The binder covers a patch of helices and adjoining loops on the Na+-translocating membrane potential-generating system MpsC domain-containing protein from Vallitalea. This surface mixes leucines with polar side chains and exposed backbone, and the 92-residue minibinder meets it mainly with three strands. All structures and binding effects here are computed, not measured.

Target sequence: MTKGQLEALISNKMVAFQREQLGRGAEGAKTYISNDMIVIRMKKSLTPAEKQLAMTKQGQGLIKEIRIQLESIIRPKLEELMESLTGAKVISIHNDISTKTGERIDMFIFNCNLEEQLKLD

Starting binder, the first working design: SNPLRYLLYIEELQLVLVIVYSKEEGTAKVYFHAFNPKAWIPSDKDKKEITKRILEYLKKGITKKKKLYKFVKKLLINFNDDEEKLEKLKAN

Modelled complex:
């Protein structure tokens, strides 16, 4: 399996995960594997309700608060997904969303160098 | 101890297996991912049997990826063929 194949697989599974767990219709994802890290950029469309809220600073704050709580609830499932795709253990997760663009960035730190693992094939 | 990790792409089935083998514990974890959304995924029952057979193979000390890949590919194709035969019988 090449790095590019794994990146494509992770992107597709992450879009599906967001739809299944959060009801979000992500437009696409791009995944980057570098050493012990995976970065995922998702072009997440805000829901129609969230688009209305995002027109104000107060609404932008509400969107972020709700998403922070939802992410903490689903975090174990998100870690399981990433471990199932890499065979490596997640040490930490970092994420944020732009309420202006609807773009979401997830960063995962793993317990090993994923690029080196792929080369040892 | 560091487990052995194998990321196997079975192109004929559009199926990815992620295998984590701990020699010290004598255990294996196998994850199944469809690379193509319409790709076949083994049943939960068949996943358990496939995992058992992969572990038995690895316990023999045959840990080189090329040999493991050939074994896994043949194993999965056999399970897929049996499932296709069963579905054709039900359709008739």
């Amino acid at each position: 399996m090449t790095k590019g194949q794994l990146e494509a697989l992770i992107s597709n599974k992450m879009v599906a995960f967001q739809r299944e767990q959060l009801g979000r219709g992500a437009e696409g994802a791009k995944t980057y594997i570098s050493n012990d890290m995976i970065v995922i950029r998702m072009k997440k469309s805000l829901t129609p309700a969230e688009k209305q809220l995002a027109m104000t600073k107060q609404g932008q704050g509400l969107i972020k608060e709700i998403r922070i709580q939802l992410e903490s609830i689903i975090r174990p499932k998100l870690e399981e997904l990433m471990e199932s795709l890499t065979g490596a253990k997640v040490i930490s997760i970092h994420n944020d969303i732009s309420t202006k663009t609807g773009e979401r960035i997830d960063m995962f730190i793993f317990n090993c160098n994923l690029e080196e693992q792929l080369k040892l094939d | 101890s560091n487990p052995l990790r194998y990321l196997l792409y079975i192109e004929e089935l559009q199926l990815v297996l992620v295998i984590v083998y701990s020699k010290e514990e004598g255990t294996a974890k196998v994850y199944f991912h469809a690379f193509n959304p319409k790709a076949w995924i083994p049943s939960d029952k068949d996943k358990k049997e496939i995992t058992k057979r992969i572990l038995e193979y690895l316990k023999k000390g045959i840990t080189k990826k090329k040999k493991l890949y050939k074994f896994v590919k043949k194993l999965l194709i056999n399970f897929n063929d049996d499932e296709e035969k069963l579905e054709k019988l039900k359709a008739n």

## Candidate 1

Binder H33, on strand 3, touches target L9, K13, S84 and L85 and hydrogen-bonds to the S84 backbone. Could H33->S weaken the interaction?

Prediction: Yes, it likely weakens it greatly, and the change is dropped. No reliable pose emerges. Serine is probably too short to fill the space or reach that backbone.

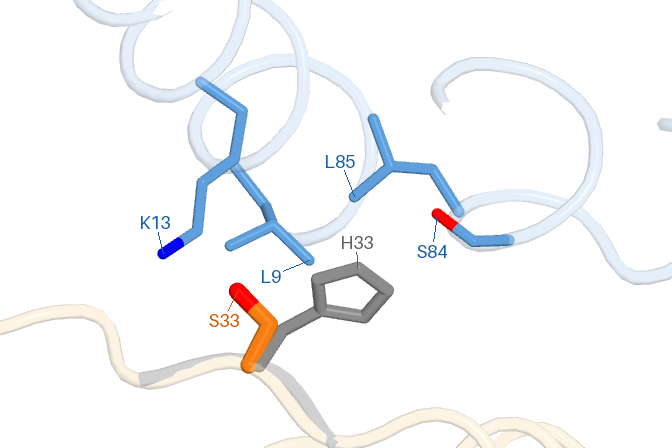
H33->S on the earlier pose, with the old side chain gray, the new one orange and target L9, K13, S84 and L85 blue. Each close-up shows one of several predicted models, with close polar atoms joined by dashes; the description keeps to bonds found in a majority of the models.

## Candidate 2

Binder Y9, on strand 1, rests against target M1 and Q5, while the backbone of binder A34, on strand 3, hydrogen-bonds to target K13. Do Y9->W and A34->S together raise affinity?

Prediction: No, modelled affinity falls, and neither is kept. The binder sits differently, with W9 against target S98, E103 and I105 and S34 lacking a stable contact. The larger ring may not fit the original site, though either change could be responsible.

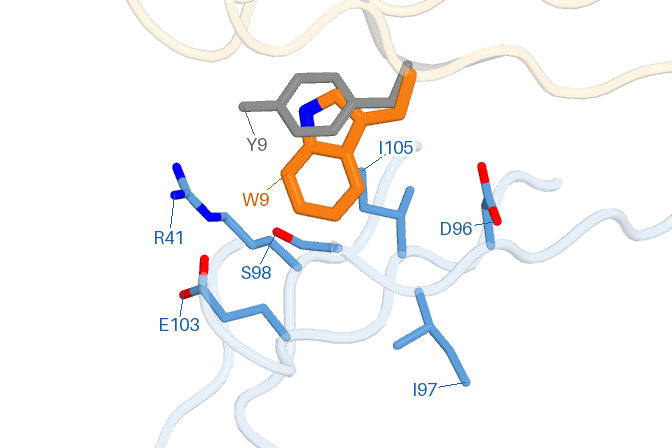
Y9->W with the old binder laid onto the new pose, near target S98, E103 and I105.

## Candidate 3

On strand 1, binder R5 hydrogen-bonds to the target G87 backbone and touches G87, A88 and Q117. Binder L7 meets target M1 and L6. Is R5->E with L7->R favourable or unfavourable for binding?

Prediction: Strongly unfavourable, so both are discarded. The binder has no dependable placement. Glutamate cannot donate arginine's hydrogen bond, and a charge at position 7 may suit its nonpolar neighbours poorly.

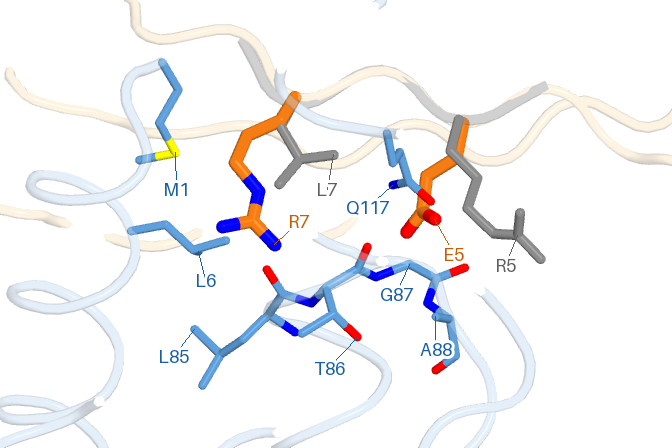
R5->E and L7->R on the earlier pose, with target M1, L6, G87, A88 and Q117.

## Candidate 4

Binder R5 and H33 hydrogen-bond to the target backbone at G87 and S84, respectively. Would a variant with R5->K and H33->N bind less well than the working design?

Prediction: Yes, less well, and it is set aside. Its pose is uncertain. Both new side chains can donate hydrogen bonds, but one or both may lack the necessary reach or shape.

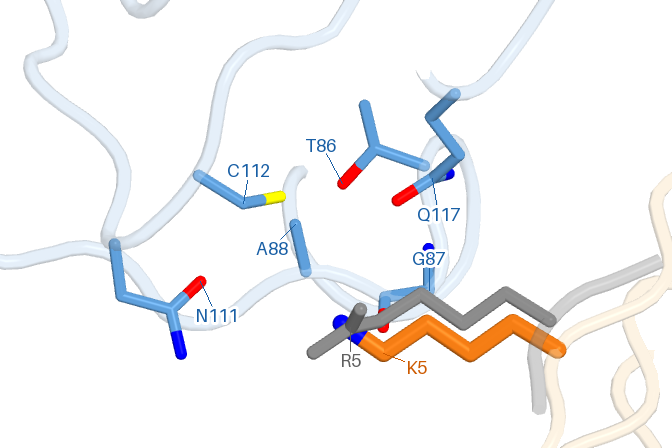
R5->K beside target G87, A88 and Q117.

## Candidate 5

Binder R5 lies against the target loop at G87 and A88. Could R5->L alone weaken the interaction?

Prediction: Yes, it likely weakens it severely, so arginine stays. No convincing complex forms. Leucine offers nonpolar bulk without a side-chain hydrogen bond, which suggests that bulk alone is insufficient here.

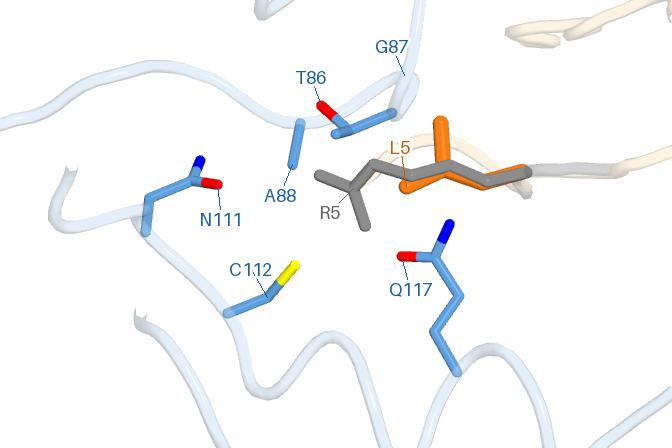
R5->L on the earlier pose, with target G87, A88 and Q117.

## Candidate 6

Binder Y31, on strand 3, leans on target S84. Is Y31->N a gain-of-affinity substitution?

Prediction: Yes, computed affinity improves, and N31 joins the working design. Asparagine still touches target S84. A compact amide may suit this small polar neighbour better than a bulky ring, though the contacts themselves do not explain the gain.

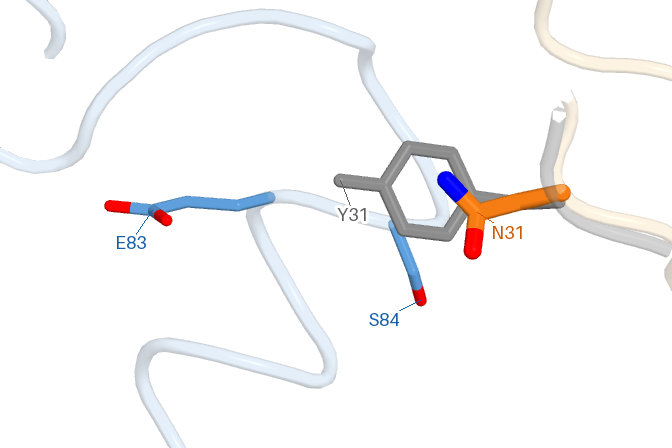
Y31->N beside target E83 and S84.

## Candidate 7

Binder V18, on strand 2, contacts target L85. Binder K65, on helix 2, now forms a salt bridge with target D121 and hydrogen-bonds to its backbone. Is V18->N with K65->N favourable or unfavourable for binding?

Prediction: Very unfavourable, and neither is adopted. The pose is unresolved. Placing an amide against leucine and removing a charge beside aspartate could each be costly.

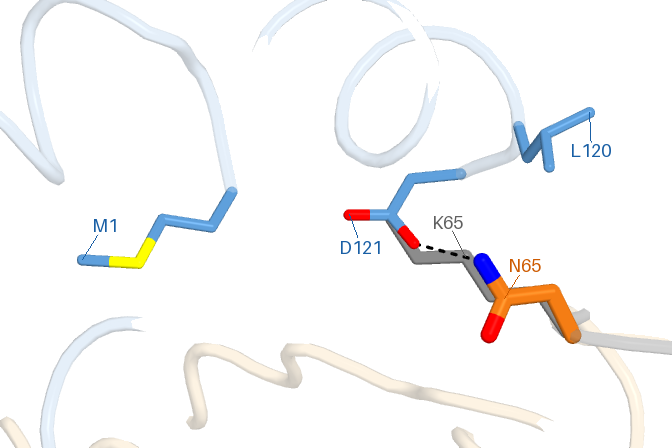
K65->N near target M1, L120 and D121.

## Candidate 8

In the working design, binder R5 touches target G87 and Q117 and retains its hydrogen bond to the G87 backbone. Would the R5->H variant bind less well?

Prediction: Yes, far less well, so it is dropped. No trustworthy arrangement appears. Histidine can donate a hydrogen bond, but is shorter and mostly uncharged, probably making it a poor substitute.

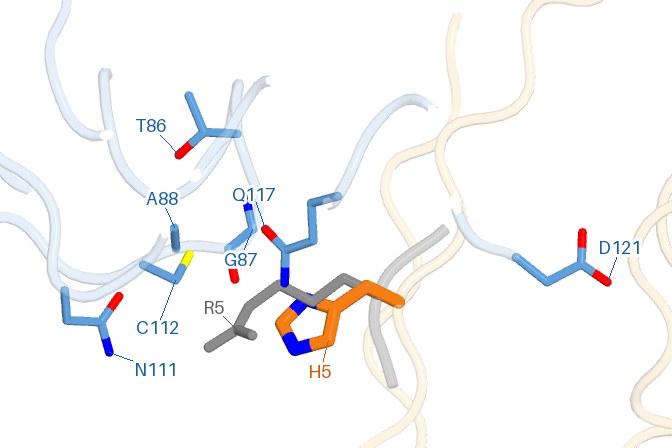
R5->H near target G87, A88, Q117 and D121.

## Candidate 9

Binder K65 pairs its positive charge with target D121. Could K65->H weaken the interaction?

Prediction: Yes, a large loss is expected, and lysine remains. The binder cannot be placed with confidence. This single change suggests that a long, flexible, positive side chain matters near the target's acidic end.

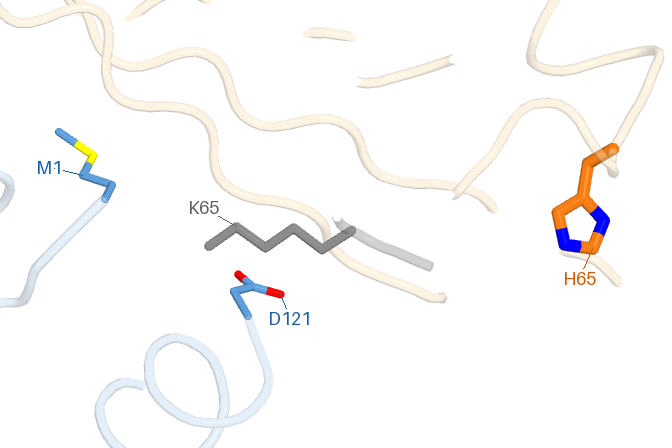
K65->H on the earlier pose, with target M1 and D121.

## Candidate 10

Binder F35, in a loop, lies against Q5 and L9 of a target helix. Does F35->Y bring a gain in affinity?

Prediction: Yes, affinity should improve, and Y35 is carried forward. The ring keeps both partners, adds target M1 and hydrogen-bonds to the Q5 backbone, while binder H33 loses target L9. The hydroxyl plausibly adds a polar attachment without sacrificing aromatic packing.

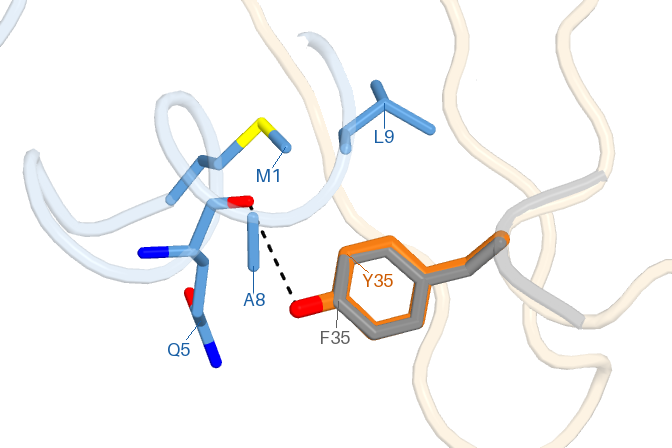
F35->Y among target M1, Q5, A8 and L9.

## Candidate 11

Binder R5 still contacts target Q117 and bonds to the G87 backbone. Is R5->Q favourable or unfavourable for binding?

Prediction: Highly unfavourable, so the working design stands. There is no well-defined pose. Glutamine is polar but shorter and neutral. Together with the earlier replacements, it suggests that arginine's reach and broad, charged tip are hard to mimic.

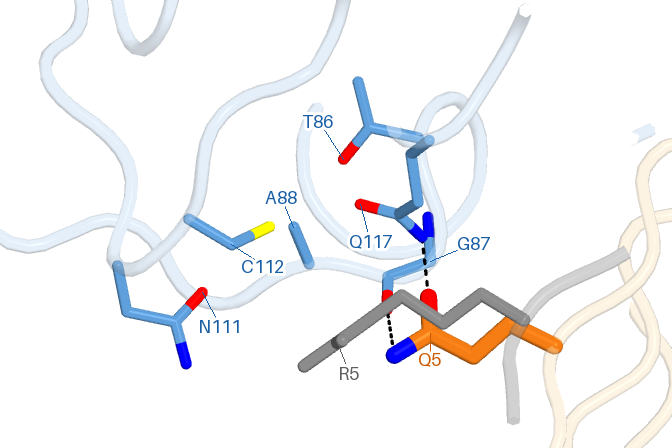
R5->Q beside target G87, A88, C112 and Q117.

## Candidate 12

Binder A34 hydrogen-bonds to target K13 through its own backbone. Would the A34->L variant bind less well than the working design?

Prediction: Yes, less well, and alanine is retained. The backbone bond survives. Binder L7, H33 and Y35 gain contacts with target M1, L9 and A8, respectively, but binder Y9 and Y35 both stop packing against target Q5. The added bulk may nudge the interface into a poorer fit.

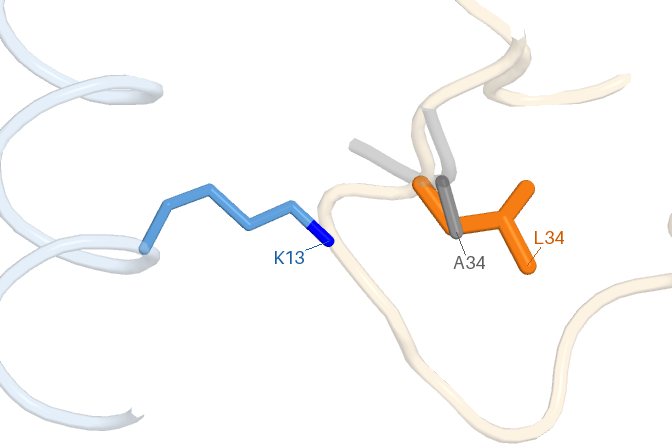
A34->L beside target K13.

## Candidate 13

Binder L7 now touches target L6 and T86, while binder P37, in a loop, has no lasting target contact. Could L7->I with P37->D weaken the interaction?

Prediction: Unlikely; the pair should strengthen it, and both enter the working design. Binder I7 meets target M1 and T86, and D37 has no regular partner. Binder V18 gains target T86, while Y35 loses its hydrogen bond to target Q5. Isoleucine's branching may improve the fit, or aspartate may alter the loop, but their contributions cannot be separated.

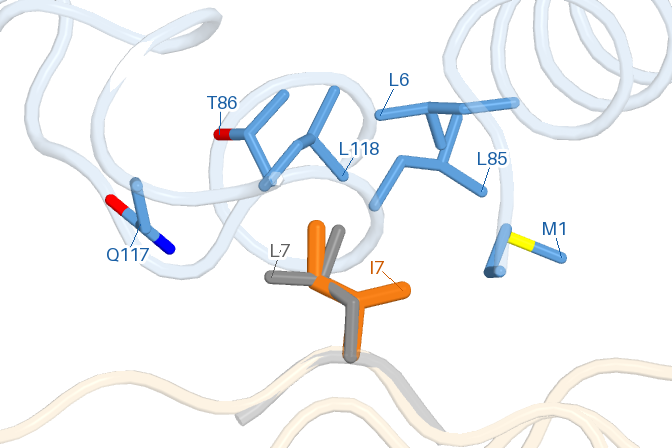
L7->I among target M1, L6, L85 and T86.

## Candidate 14

Binder N36 sits in a loop without a persistent target contact. Is N36->S a gain-of-affinity substitution?

Prediction: No, modelled affinity is about the same, and N36 stays. Serine also finds no partner. Binder V18 loses its contact with target T86, apparently at little cost.

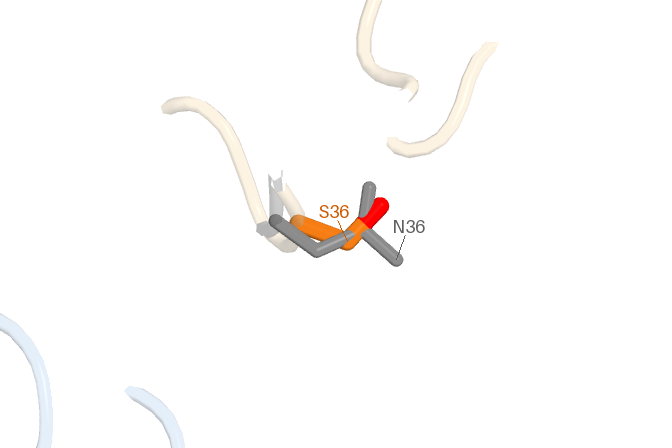
N36->S, with no target residue close enough to draw.

## Candidate 15

Binder V18 nestles against target S84, L85 and T86, and the backbone of binder A34 bonds to target K13. Is V18->Y with A34->Q favourable or unfavourable for binding?

Prediction: Sharply unfavourable, so both are rejected. No credible pose is found. Tyrosine may crowd the space that valine fills, and glutamine may add unwelcome bulk at position 34, as leucine seems to.

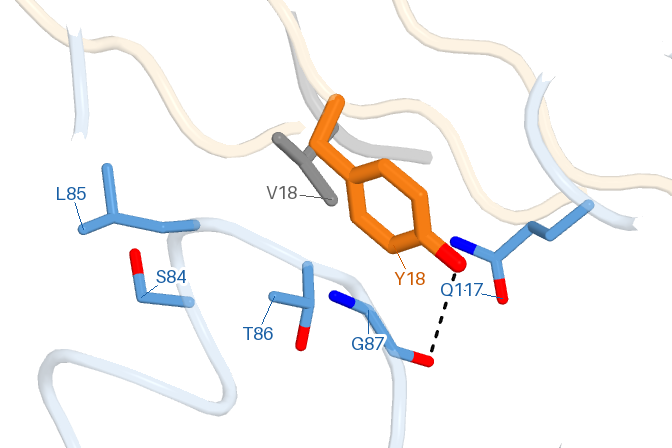
V18->Y beside target S84, L85, T86 and G87.

## Candidate 16

Binder E25 is a loop residue with no consistent target partner. Would the E25->K variant bind less well than the working design?

Prediction: No, about as well, and the change is not taken up. Lysine does not engage the target either, which probably explains why reversing the charge matters so little.

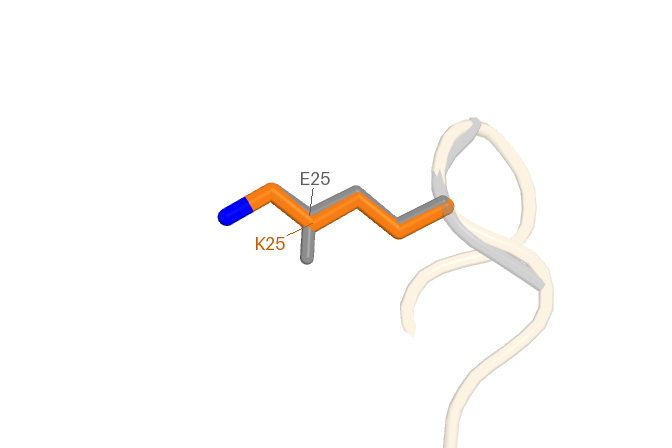
E25->K, with no target residue within drawing range.

## Candidate 17

Neither binder N36, in its loop, nor binder N78, on helix 2, holds a target contact. Could N36->S with N78->E weaken the interaction?

Prediction: Unlikely; it should stay similar, and the working design is unchanged. Neither replacement gains a steady contact, so both probably lie outside the interface.

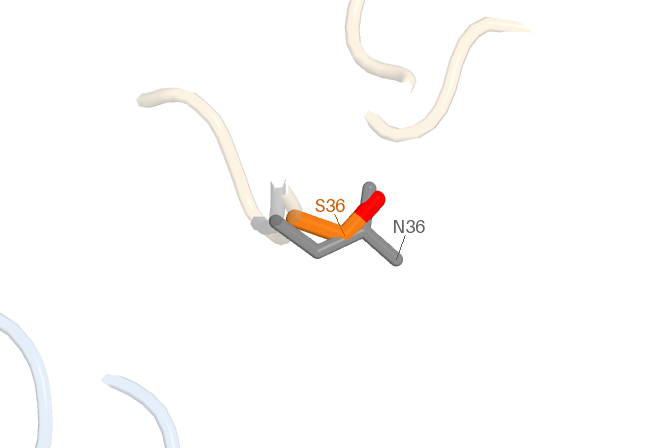
N36->S, with no target residue near enough to show.

## Candidate 18

Binder N78 and K88, both on helix 2, lack stable target contacts. Do N78->E and K88->A together increase affinity?

Prediction: No, expected affinity is essentially unchanged, and neither is kept. The new residues find no target partners, so the helix's shift toward negative charge seems to matter little.

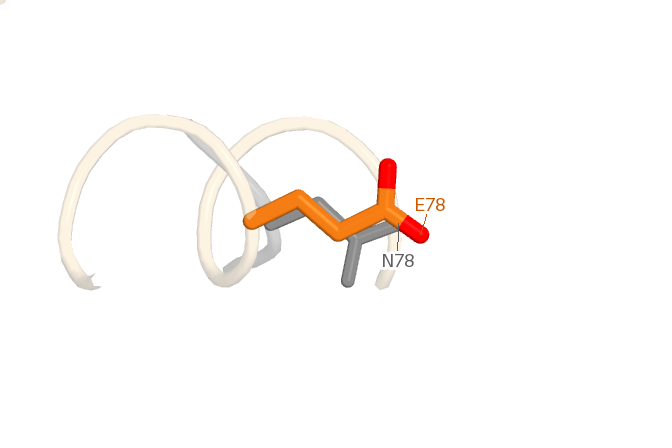
N78->E, with no target residue close enough to appear.

## What the target wants

The best design overall is candidate 13, which carries L7->I, Y31->N, F35->Y and P37->D. It has a confidently modelled interface and is predicted to bind far better than the start.

Final sequence: SNPLRYILYIEELQLVLVIVYSKEEGTAKVNFHAYNDKAWIPSDKDKKEITKRILEYLKKGITKKKKLYKFVKKLLINFNDDEEKLEKLKAN

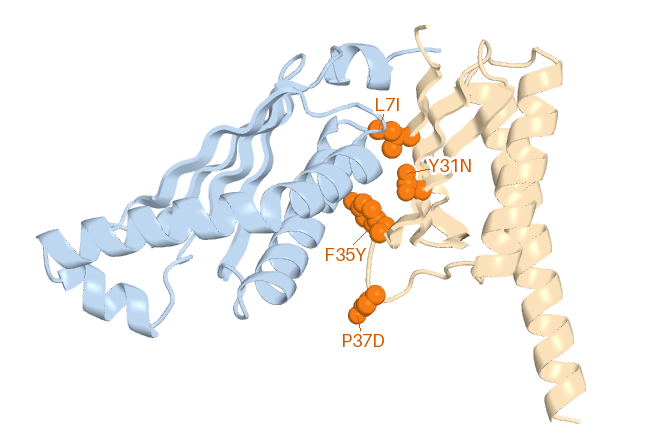
The final complex, with the target pale blue, the binder pale orange and side chains that differ from the start as orange spheres.

The predictions favour binder side chains that reach exposed target backbone: arginine at 5 for G87, histidine at 33 for S84, and lysine at 65, which in the final complex bonds to the L118 backbone and lies against D121. Every single replacement tried at these positions brings a large predicted loss.

Around them, the favoured binder places moderately sized nonpolar residues, I7, V16, V18 and V20, over target M1, L9 and the stretch from S84 to G87. Tyrosines at binder positions 9 and 35 cover target M1 and Q5, asparagine is preferred to tyrosine at 31, and alanine suits 34, whose backbone bonds to target K13. Binder I7 and D37 are supported only as a pair, and V16 and V20 only by their contacts.

The predictions argue against shortening binder residues 5, 33 or 65 and against enlarging 34. Less certainly, because they come in paired changes, they disfavour arginine at 7, tryptophan at 9, and a polar or bulky residue at 18. The changes tried at 25, 36, 78 and 88 offer no predicted gain.